# Fitting a nanobody to the protein component of ribonuclease P

This site asks a binder to cover exposed aromatic and aliphatic side chains while accommodating the lysines, arginines and small polar groups around them. The basic residues are ambiguous partners, since each offers both a charged tip to pair with and a hydrocarbon stem to lie against. The target is the ribonuclease P protein component from Lactobacillales, and the binder is a nanobody.

Target sequence: MKKSYRVKSEKDFQALFSKGKSYANRKFVIYRLAKEQPHYRLGLSVSKKLGNAVTRNLIKRRLRHIVMALDLKDCHHDIVIIARKGVEGLTYQEMKSNLIHVLKIADLL

Starting nanobody: QVQLVESGGALVQPGGSLRLSCAASGFSLDDSVVRWYRQAPGKEREWVAGMIVSSGITSYEDSVKGRFTISRDDARNTVYLQMNSLKPEDTAVYYCNVFNYREYWGQGTQVTVSS

The predicted pose of the binder on its target:
């Protein structure tokens, strides 16, 4: 995923915390904020309690792949996805199903 | 039982310091976003600071940046707001907000900065 698609700056997180909308299911928490921008941006948060660095990087890679495959062409939001306890035990298909479900709750699909 | 308990509010002189605590029981803060709000008499509640607990990412409202620090103690399942260089304008009831699967609010703790 290109750097232009990543949420990184403190000002972006400030806006998300102060103005963003939050949604959740049992596996994921989502914050979203509509922006005047050409495409979505994505931030991912995976706790050290979910596994070692290899495991956490695998989770992040899978989540990025799922989001890219959904092809959110009309999305202009900043989106932060927080993995909840239990995500580390999911298969790829289970991870995808849960992420699609929470994205629909968040009105991003 | 699920509970979110704030503490640490007090009367303090301008330039002083306080540390507020937000302690969770019955659930883990790890997958939560913790936010501090404050509300002065006759004013709207305003966002002060936030943390994504799992990553440690923090952000602050501009008027408190450099003076306030949010931190966590995983062993105590607690988030803190360290408030330094306090001003009379910081006088308010401070609230902890936690969001994960559910949204939780603390009861509020009074901070009074008397000049």
């Amino acid at each position: 995923m290109k750097k232009s698609y990543r949420v990184k700056s403190e000002k972006d997180f400030q806006a998300l915390f102060s103005k963003g909308k939050s949604y959740a299911n049992r596996k994921f928490v989502i914050y979203r904020l509509a922006k005047e921008q050409p495409h979505y941006r994505l931030g991912l948060s995976v706790s050290k309690k979910l596994g070692n660095a290899v495991t956490r990087n695998l989770i992040k890679r899978r989540l990025r792949h799922i989001v890219m495959a959904l092809d959110l062409k009309d999305c202009h939001h900043d989106i932060v996805i927080i993995a909840r306890k239990g995500v580390e035990g999911l298969t790829y298909q289970e991870m995808k199903s849960n992420l699609i479900h929470v994205l629909k709750i968040a009105d991003l699909l | 039982q699920v509970q979110l308990v704030e503490s640490g509010g007090a009367l303090v002189q301008p330039g002083g310091s306080l540390r507020l605590s937000c302690a969770a029981s019955g659930f883990s803060l790890d997958d939560s976003v913790v936010r501090w709000y404050r509300q002065a008499p006759g004013k709207e509640r305003e966002w002060v600071a936030g943390m994504i607990v799992s990553s440690g990412i923090t952000s602050y409202e501009d008027s408190v940046k450099g003076r306030f620090t949010i931190s966590r103690d995983d062993a105590r399942n607690t988030v803190y707001l360290q408030m330094n260089s306090l001003k009379p304008e910081d006088t308010a009831v401070y609230y902890c907000n936690v969001f994960n699967y559910r949204e939780y609010w603390g009861q509020g703790t009074q901070v009074t900065v008397s000049s």

Every structure and binding outcome described here is computed rather than measured. Residues are numbered sequentially along each chain, not by an antibody scheme.

At the start, the binder's Val33, Arg35, Trp47, Ile52 and Ser59 gather around target Phe17, on a helix. Binder Ser54 and Ser55 hydrogen-bond to target Ser45, on a strand, while binder Asp31 and Tyr101 meet target Arg84, in a loop. Each design is made from the best one so far, called the template.

## Design 1: Thr58His

Thr58His, in CDR2, is predicted to boost binding. Threonine and histidine alike only graze target Glu10 and Phe17, and the neighbouring binder Ser59 loses a hydrogen bond to the backbone of target Gln14. The contacts do not explain the gain, but His58 is carried forward.

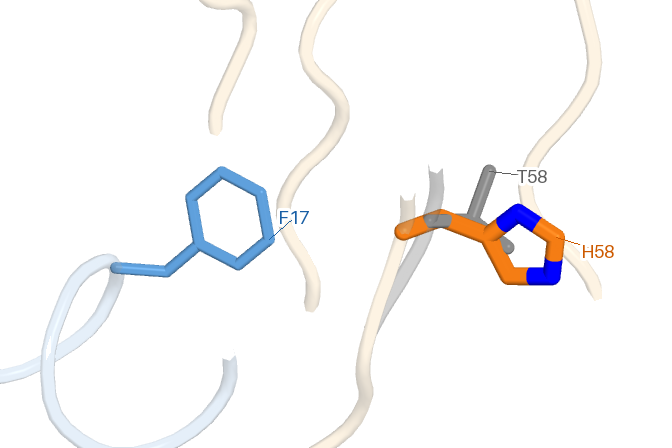
Thr58His beside target Phe17, with the old side chain in gray, the new one in orange and the target in blue. These views use one predicted model apiece and draw its polar contacts as dashes; the text goes by what most predictions agree on, which may be fewer bonds.

## Design 2: Asp31Trp, Val33Ile and Asn100Glu

With Asp31Trp and Val33Ile in CDR1 and Asn100Glu in CDR3, the design scores above the template. Position 31 gives up its salt bridge to target Arg84, and the indole instead spreads over target Ser47, Leu50, Arg84 and Lys85. Glu100 takes over the salt bridge, where asparagine made only glancing contact. Ile33 keeps valine's contacts with target Phe17 and Tyr31 and also reaches Ile82.

The binder plausibly gains buried surface while keeping a counter-charge for the arginine, although no single mutation can be credited. All three join the template.

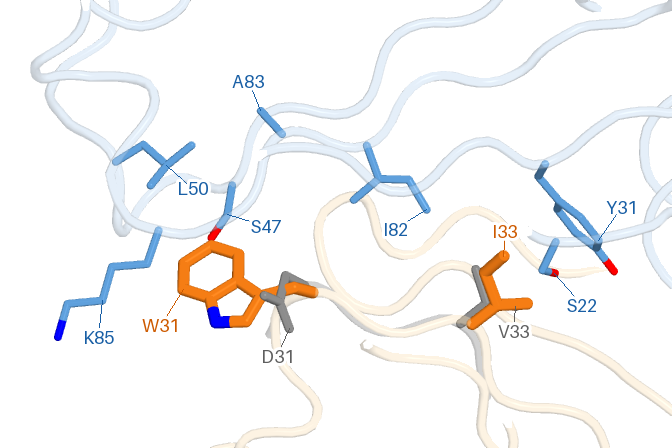
Asp31Trp and Val33Ile with target Tyr31, Ser47, Leu50, Ile82 and Lys85.

## Design 3: Gly50Trp, Met51Trp and Phe99Thr

Combining Gly50Trp and Met51Trp in CDR2 with Phe99Thr in CDR3 is expected to reduce affinity sharply. No reliable complex emerges, so only the old contacts offer clues. Phe99 lies across target Ser22, Tyr23, Ala24 and Val29, a strand surface that threonine is probably too small to cover. The tryptophans may also crowd the space near target Phe17. The template stands.

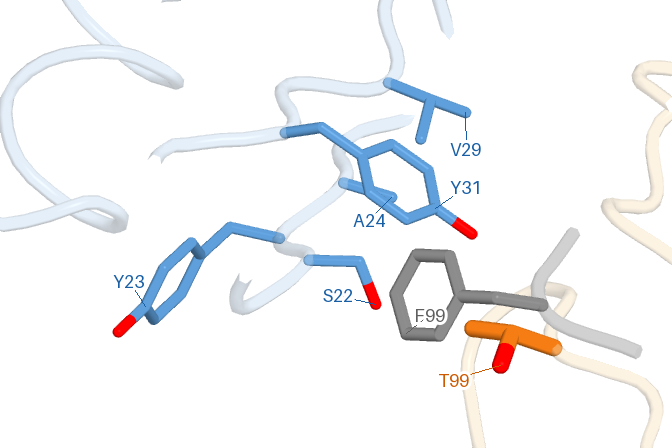
Phe99Thr with target Ser22, Tyr23, Ala24, Val29 and Tyr31.

## Design 4: Ile33Gly, Ser59Asp and Tyr101Arg

The design carrying Ile33Gly, Ser59Asp and Tyr101Arg, one in each CDR, scores far below the template and is dropped. Its placement on the target is uncertain, but each mutation has a plausible cost. Glycine removes the side chain that covers target Phe17, Tyr31 and Ile82, aspartate brings a charge beside that same phenylalanine, and arginine would face the like charge of target Arg84.

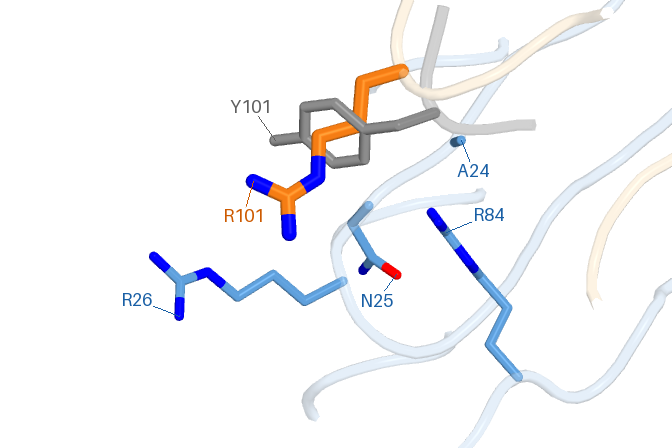
Tyr101Arg with target Ala24, Asn25, Arg26 and Arg84.

## Design 5: Asp30Ser, Ile57Phe and Tyr101Ser

Together, Asp30Ser, Ile57Phe and Tyr101Ser are predicted to diminish binding greatly. In CDR1, Ser30 replaces a salt bridge to target Lys49 with a hydrogen bond. In CDR3, Ser101 hardly reaches the target, whereas tyrosine rested on its Asn25 and Arg84. Phe57, in CDR2, keeps target Phe13 and adds Phe17, but any benefit seems outweighed by the lost charge pair and packing. None is kept.

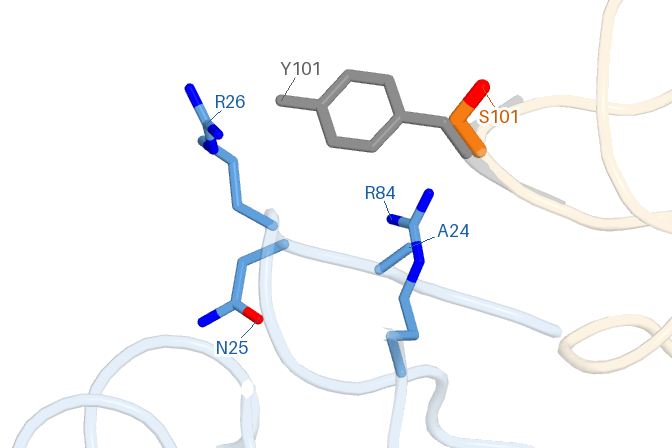
Tyr101Ser with target Ala24, Asn25, Arg26 and Arg84.

## Design 6: Arg35Trp, Gly50Trp and Ile52Leu

Arg35Trp in CDR1, with Gly50Trp and Ile52Leu in CDR2, scores far below the template, which stays in place. The model finds no trustworthy binding mode. In the template, Arg35 lies against target Phe17 and hydrogen-bonds to its backbone and to target Tyr31, while Ile52 touches target Phe17 and Ile82. Added indoles could overfill this region and disrupt the polar contacts.

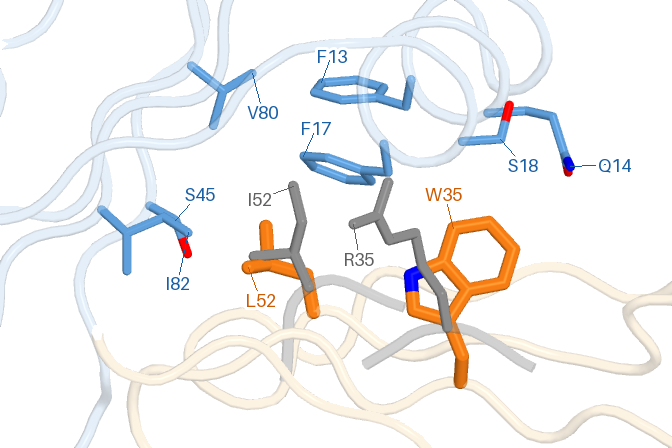
Ile52Leu and Arg35Trp with target Phe13, Gln14, Phe17, Ser18 and Ile82.

## Design 7: Arg35Ile, Ile52Val and Ser55Glu

Introducing Arg35Ile, Ile52Val and Ser55Glu is expected to reduce affinity severely, and the design is set aside. Without a dependable structure, the reasons are conjecture. An isoleucine side chain cannot make arginine's hydrogen bonds, valine offers less surface to target Phe17 and Ile82, and glutamate may be too long to reproduce serine's close pairing with target Ser45.

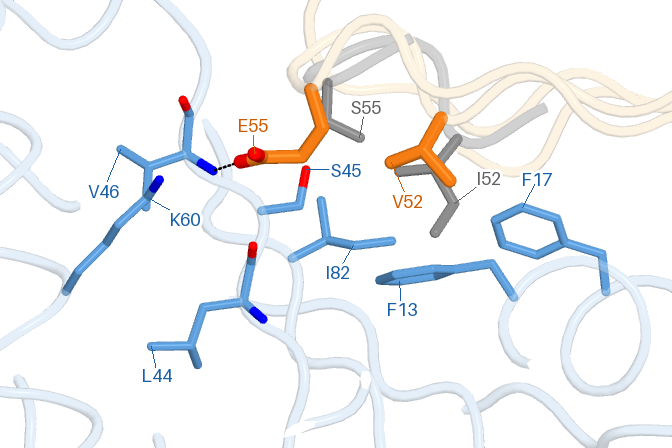
Ile52Val and Ser55Glu with target Phe13, Phe17, Ser45, Lys60 and Ile82.

## Design 8: Ile33Glu, Ser54Gln and Ser55Gly

The mutations Ile33Glu, Ser54Gln and Ser55Gly are predicted to diminish binding markedly. Again the nanobody cannot be placed with confidence. Glu33 would press a carboxylate against target Phe17, Tyr31 and Ile82, where shedding its water should be costly. The CDR2 mutations also remove the hydroxyls that bond to target Ser45. The template is unchanged.

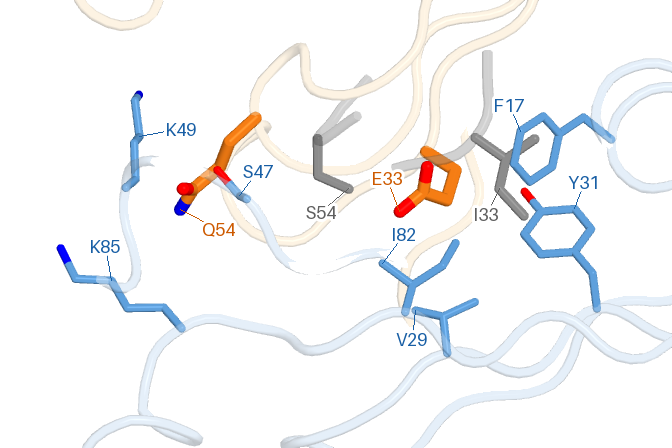
Ile33Glu and Ser54Gln with target Phe17, Tyr31, Ser47, Lys49 and Ile82.

## Design 9: Val53Met, Ser54Ala and Tyr101Leu

Val53Met and Ser54Ala in CDR2, with Tyr101Leu in CDR3, are expected to enhance affinity. Ala54 gives up the hydrogen bond to target Ser45 and sits against that residue and target Ser47. Binder Ser55 loses its backbone bond to target Ser45 but keeps the side-chain bond and gains packing there. Leu101 stays on target Arg84 while letting go of Asn25, and position 53 has no persistent target contact before or after.

Compact nonpolar contacts may suit these spots, though the contacts do not reveal which mutation matters most. This design becomes the template.

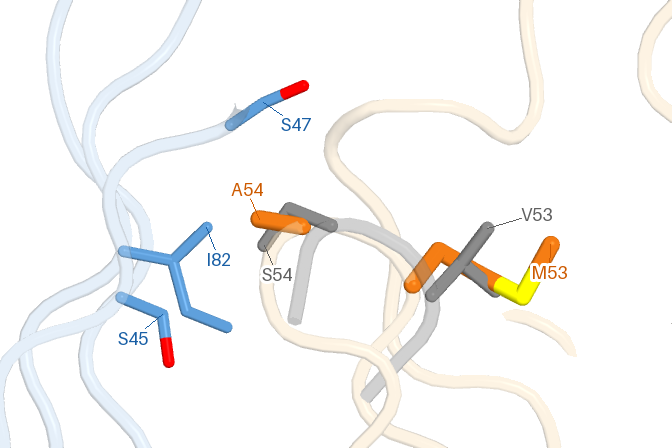
Ser54Ala and Val53Met with target Ser45, Ser47 and Ile82.

## Design 10: Ser59Ala

On its own, Ser59Ala in CDR2 scores about level with the template. Alanine retains the packing against target Gln14 and Phe17 and adds Phe13. The hydroxyl therefore looks dispensable, and either small side chain fits against this helix. The template keeps serine.

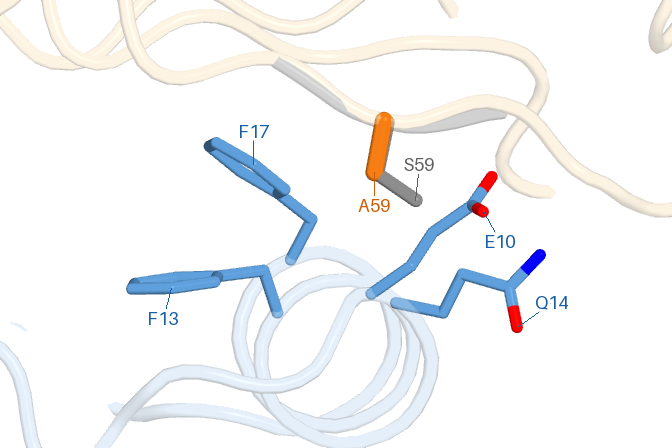
Ser59Ala with target Glu10, Phe13, Gln14 and Phe17.

## Design 11: Trp31Asp, His58Thr and Leu101Glu

Two reversions, Trp31Asp and His58Thr, combined with Leu101Glu, are predicted to diminish binding substantially. Asp31 touches target Arg84 and bonds to the backbone of Lys85, but no longer covers target Ser47 and Leu50. Thr58, like histidine, only brushes target Phe17. Glu101 gains a salt bridge to target Arg84, which does not rescue the design. With binder Glu100 already nearby, more acid may be a poor exchange for hydrophobic cover. The template is retained.

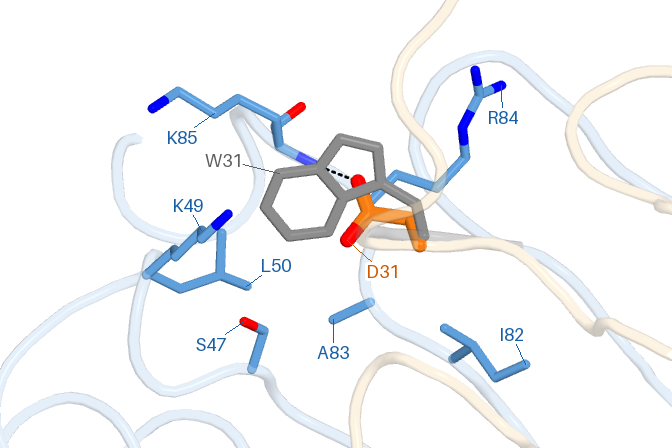
Trp31Asp with target Ser47, Leu50, Arg84 and Lys85.

## Design 12: Arg35Lys

The single mutation Arg35Lys is expected to leave affinity about the same. Lysine reproduces the packing on target Phe17 and the hydrogen bonds to its backbone and to target Tyr31. This suggests that the position needs a long, positively charged donor more than a guanidinium group in particular. Arg35 stays.

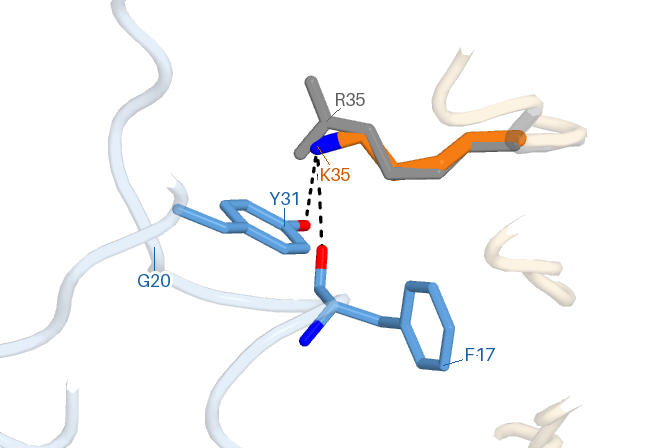
Arg35Lys with target Phe17, Gly20 and Tyr31.

## Design 13: Ile52Val, Ala54Ile and Ser55Asp

With Ile52Val, Ala54Ile and Ser55Asp, all in CDR2, the design scores far below the template and is discarded. Val52 keeps target Phe17 and picks up Tyr31, but loses Phe13 and Ile82. Ile54 reaches target Ile82 while leaving Ser45, to which Asp55 still hydrogen-bonds without packing. Binder Asp30 also loses its packing on target Lys49, and binder Asp74 its salt bridge there, so the altered loop may seat the nanobody differently.

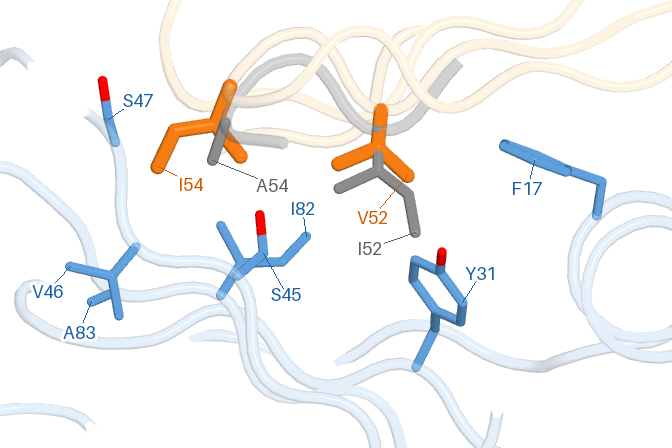
Ile52Val and Ala54Ile with target Phe17, Tyr31, Ser45, Ser47 and Ile82.

## Design 14: Arg35Asn, Ile52Thr and Leu101Ile

Arg35Asn, Ile52Thr and Leu101Ile are together expected to reduce affinity greatly. Asn35 still bonds to target Tyr31 but loses its hold on Phe17. Thr52 trades contact with target Phe13 for a hydrogen bond to Ser45, and Ile101 rests on target Arg84 as leucine did. The CDR2 backbone also gains hydrogen bonds to target Ser45 and Ser47. These polar gains apparently cannot offset thinner coverage of the target's phenylalanines, and the template holds.

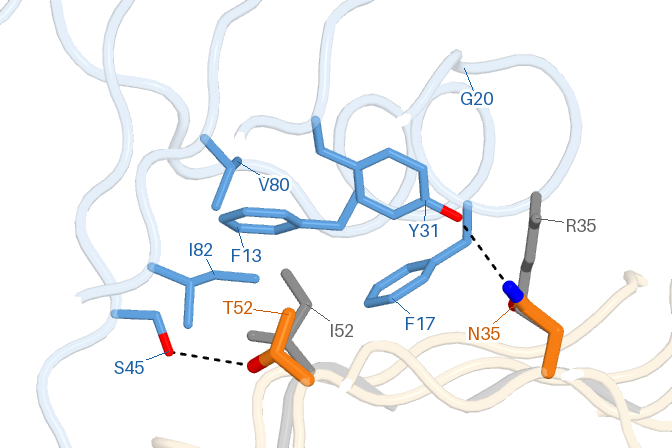
Ile52Thr and Arg35Asn with target Phe13, Phe17, Tyr31, Ser45 and Ile82.

## Design 15: Trp31Glu, His58Tyr and Ser59Gln

The combination of Trp31Glu, His58Tyr and Ser59Gln scores far below the template and is not adopted. Glu31 forms a salt bridge with target Arg84 and bonds to the backbone of Lys85, yet leaves target Ser47 and Leu50. Tyr58 only skims target Phe17, while Gln59 extends its contacts to target Glu10 and Phe13. As in design 11, losing the indole is a likely cost, although both designs also remove His58.

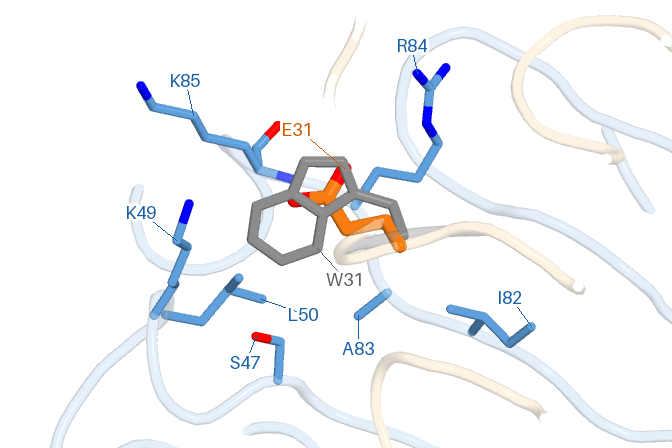
Trp31Glu with target Ser47, Leu50, Arg84 and Lys85.

## Design 16: Ser55Tyr

Ser55Tyr alone is predicted to diminish binding sharply. The tyrosine lies against target Ser45, Val46, Ser47 and Ile82 and hydrogen-bonds to the target backbone at Ser45, Ser47 and Ala83, where serine engaged only Ser45. Binder Ala54, however, loses its packing on target Ser45 and Ser47. The ring may win its contacts by displacing the rest of the loop, so a well-connected side chain need not mean a better interface. Ser55 remains.

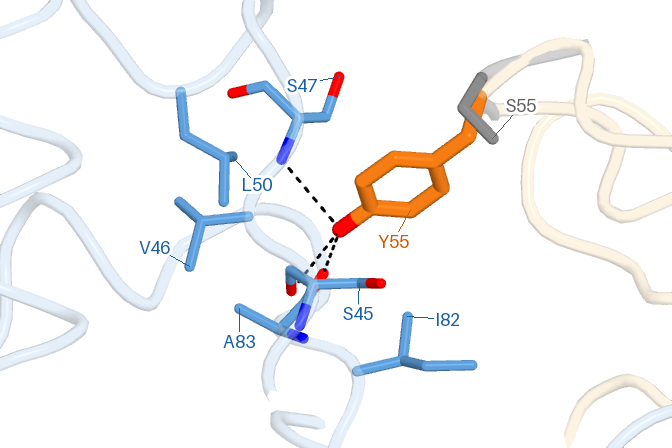
Ser55Tyr, with the old binder laid onto the new pose, beside target Ser45, Val46, Ser47, Ile82 and Ala83.

## The resulting nanobody

The best overall is design 9, which carries Asp31Trp, Val33Ile, Val53Met, Ser54Ala, Thr58His, Asn100Glu and Tyr101Leu. It scores far above the starting nanobody, and its interface is predicted with confidence.

Final sequence: QVQLVESGGALVQPGGSLRLSCAASGFSLDWSIVRWYRQAPGKEREWVAGMIMASGIHSYEDSVKGRFTISRDDARNTVYLQMNSLKPEDTAVYYCNVFELREYWGQGTQVTVSS

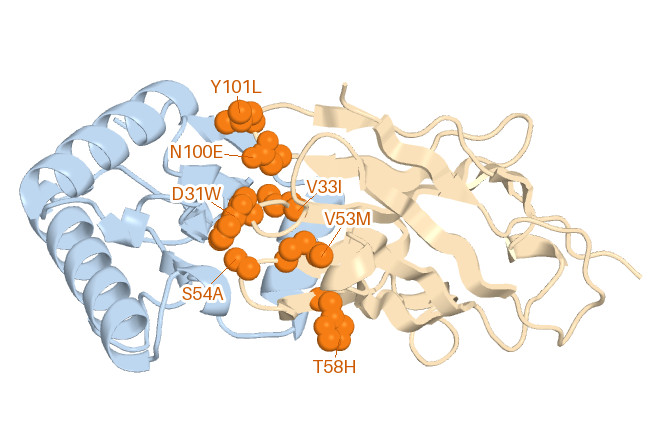
The whole final complex, with the target in pale blue, the binder in pale orange and side chains that differ from the start as orange spheres.

## What this target wants from a binder

The predictions favor hydrophobic cover over target Phe13, Phe17, Tyr31 and Ile82, supplied by binder Ile33, Ile52, Ile57 and framework Trp47, with binder Phe99 on the adjoining strands. Beside this core, binder position 35 suits arginine or lysine, and 59 accepts serine or alanine. Histidine is favored over threonine at 58, for reasons the contacts leave open.

Near target Ser45 and Ser47, the preference is for small residues, such as the binder's Ala54 and Ser55. Around target Arg84, the favored arrangement divides the work: binder Trp31 and Leu101 provide packing, and Glu100 provides the charge. Binder Asp30 and Asp74 pair with target Lys49.

The clearest thing to avoid is a bulky ring at binder position 55. Evidence from combined mutations is less direct, but the predictions also disfavor an acid in place of Trp31, glycine or glutamate at 33, tryptophan at 50, smaller residues at 52 or 99, and loss of the long basic side chain at 35. In these models, extra hydrogen bonds and salt bridges tend not to repay the packing given up to make them.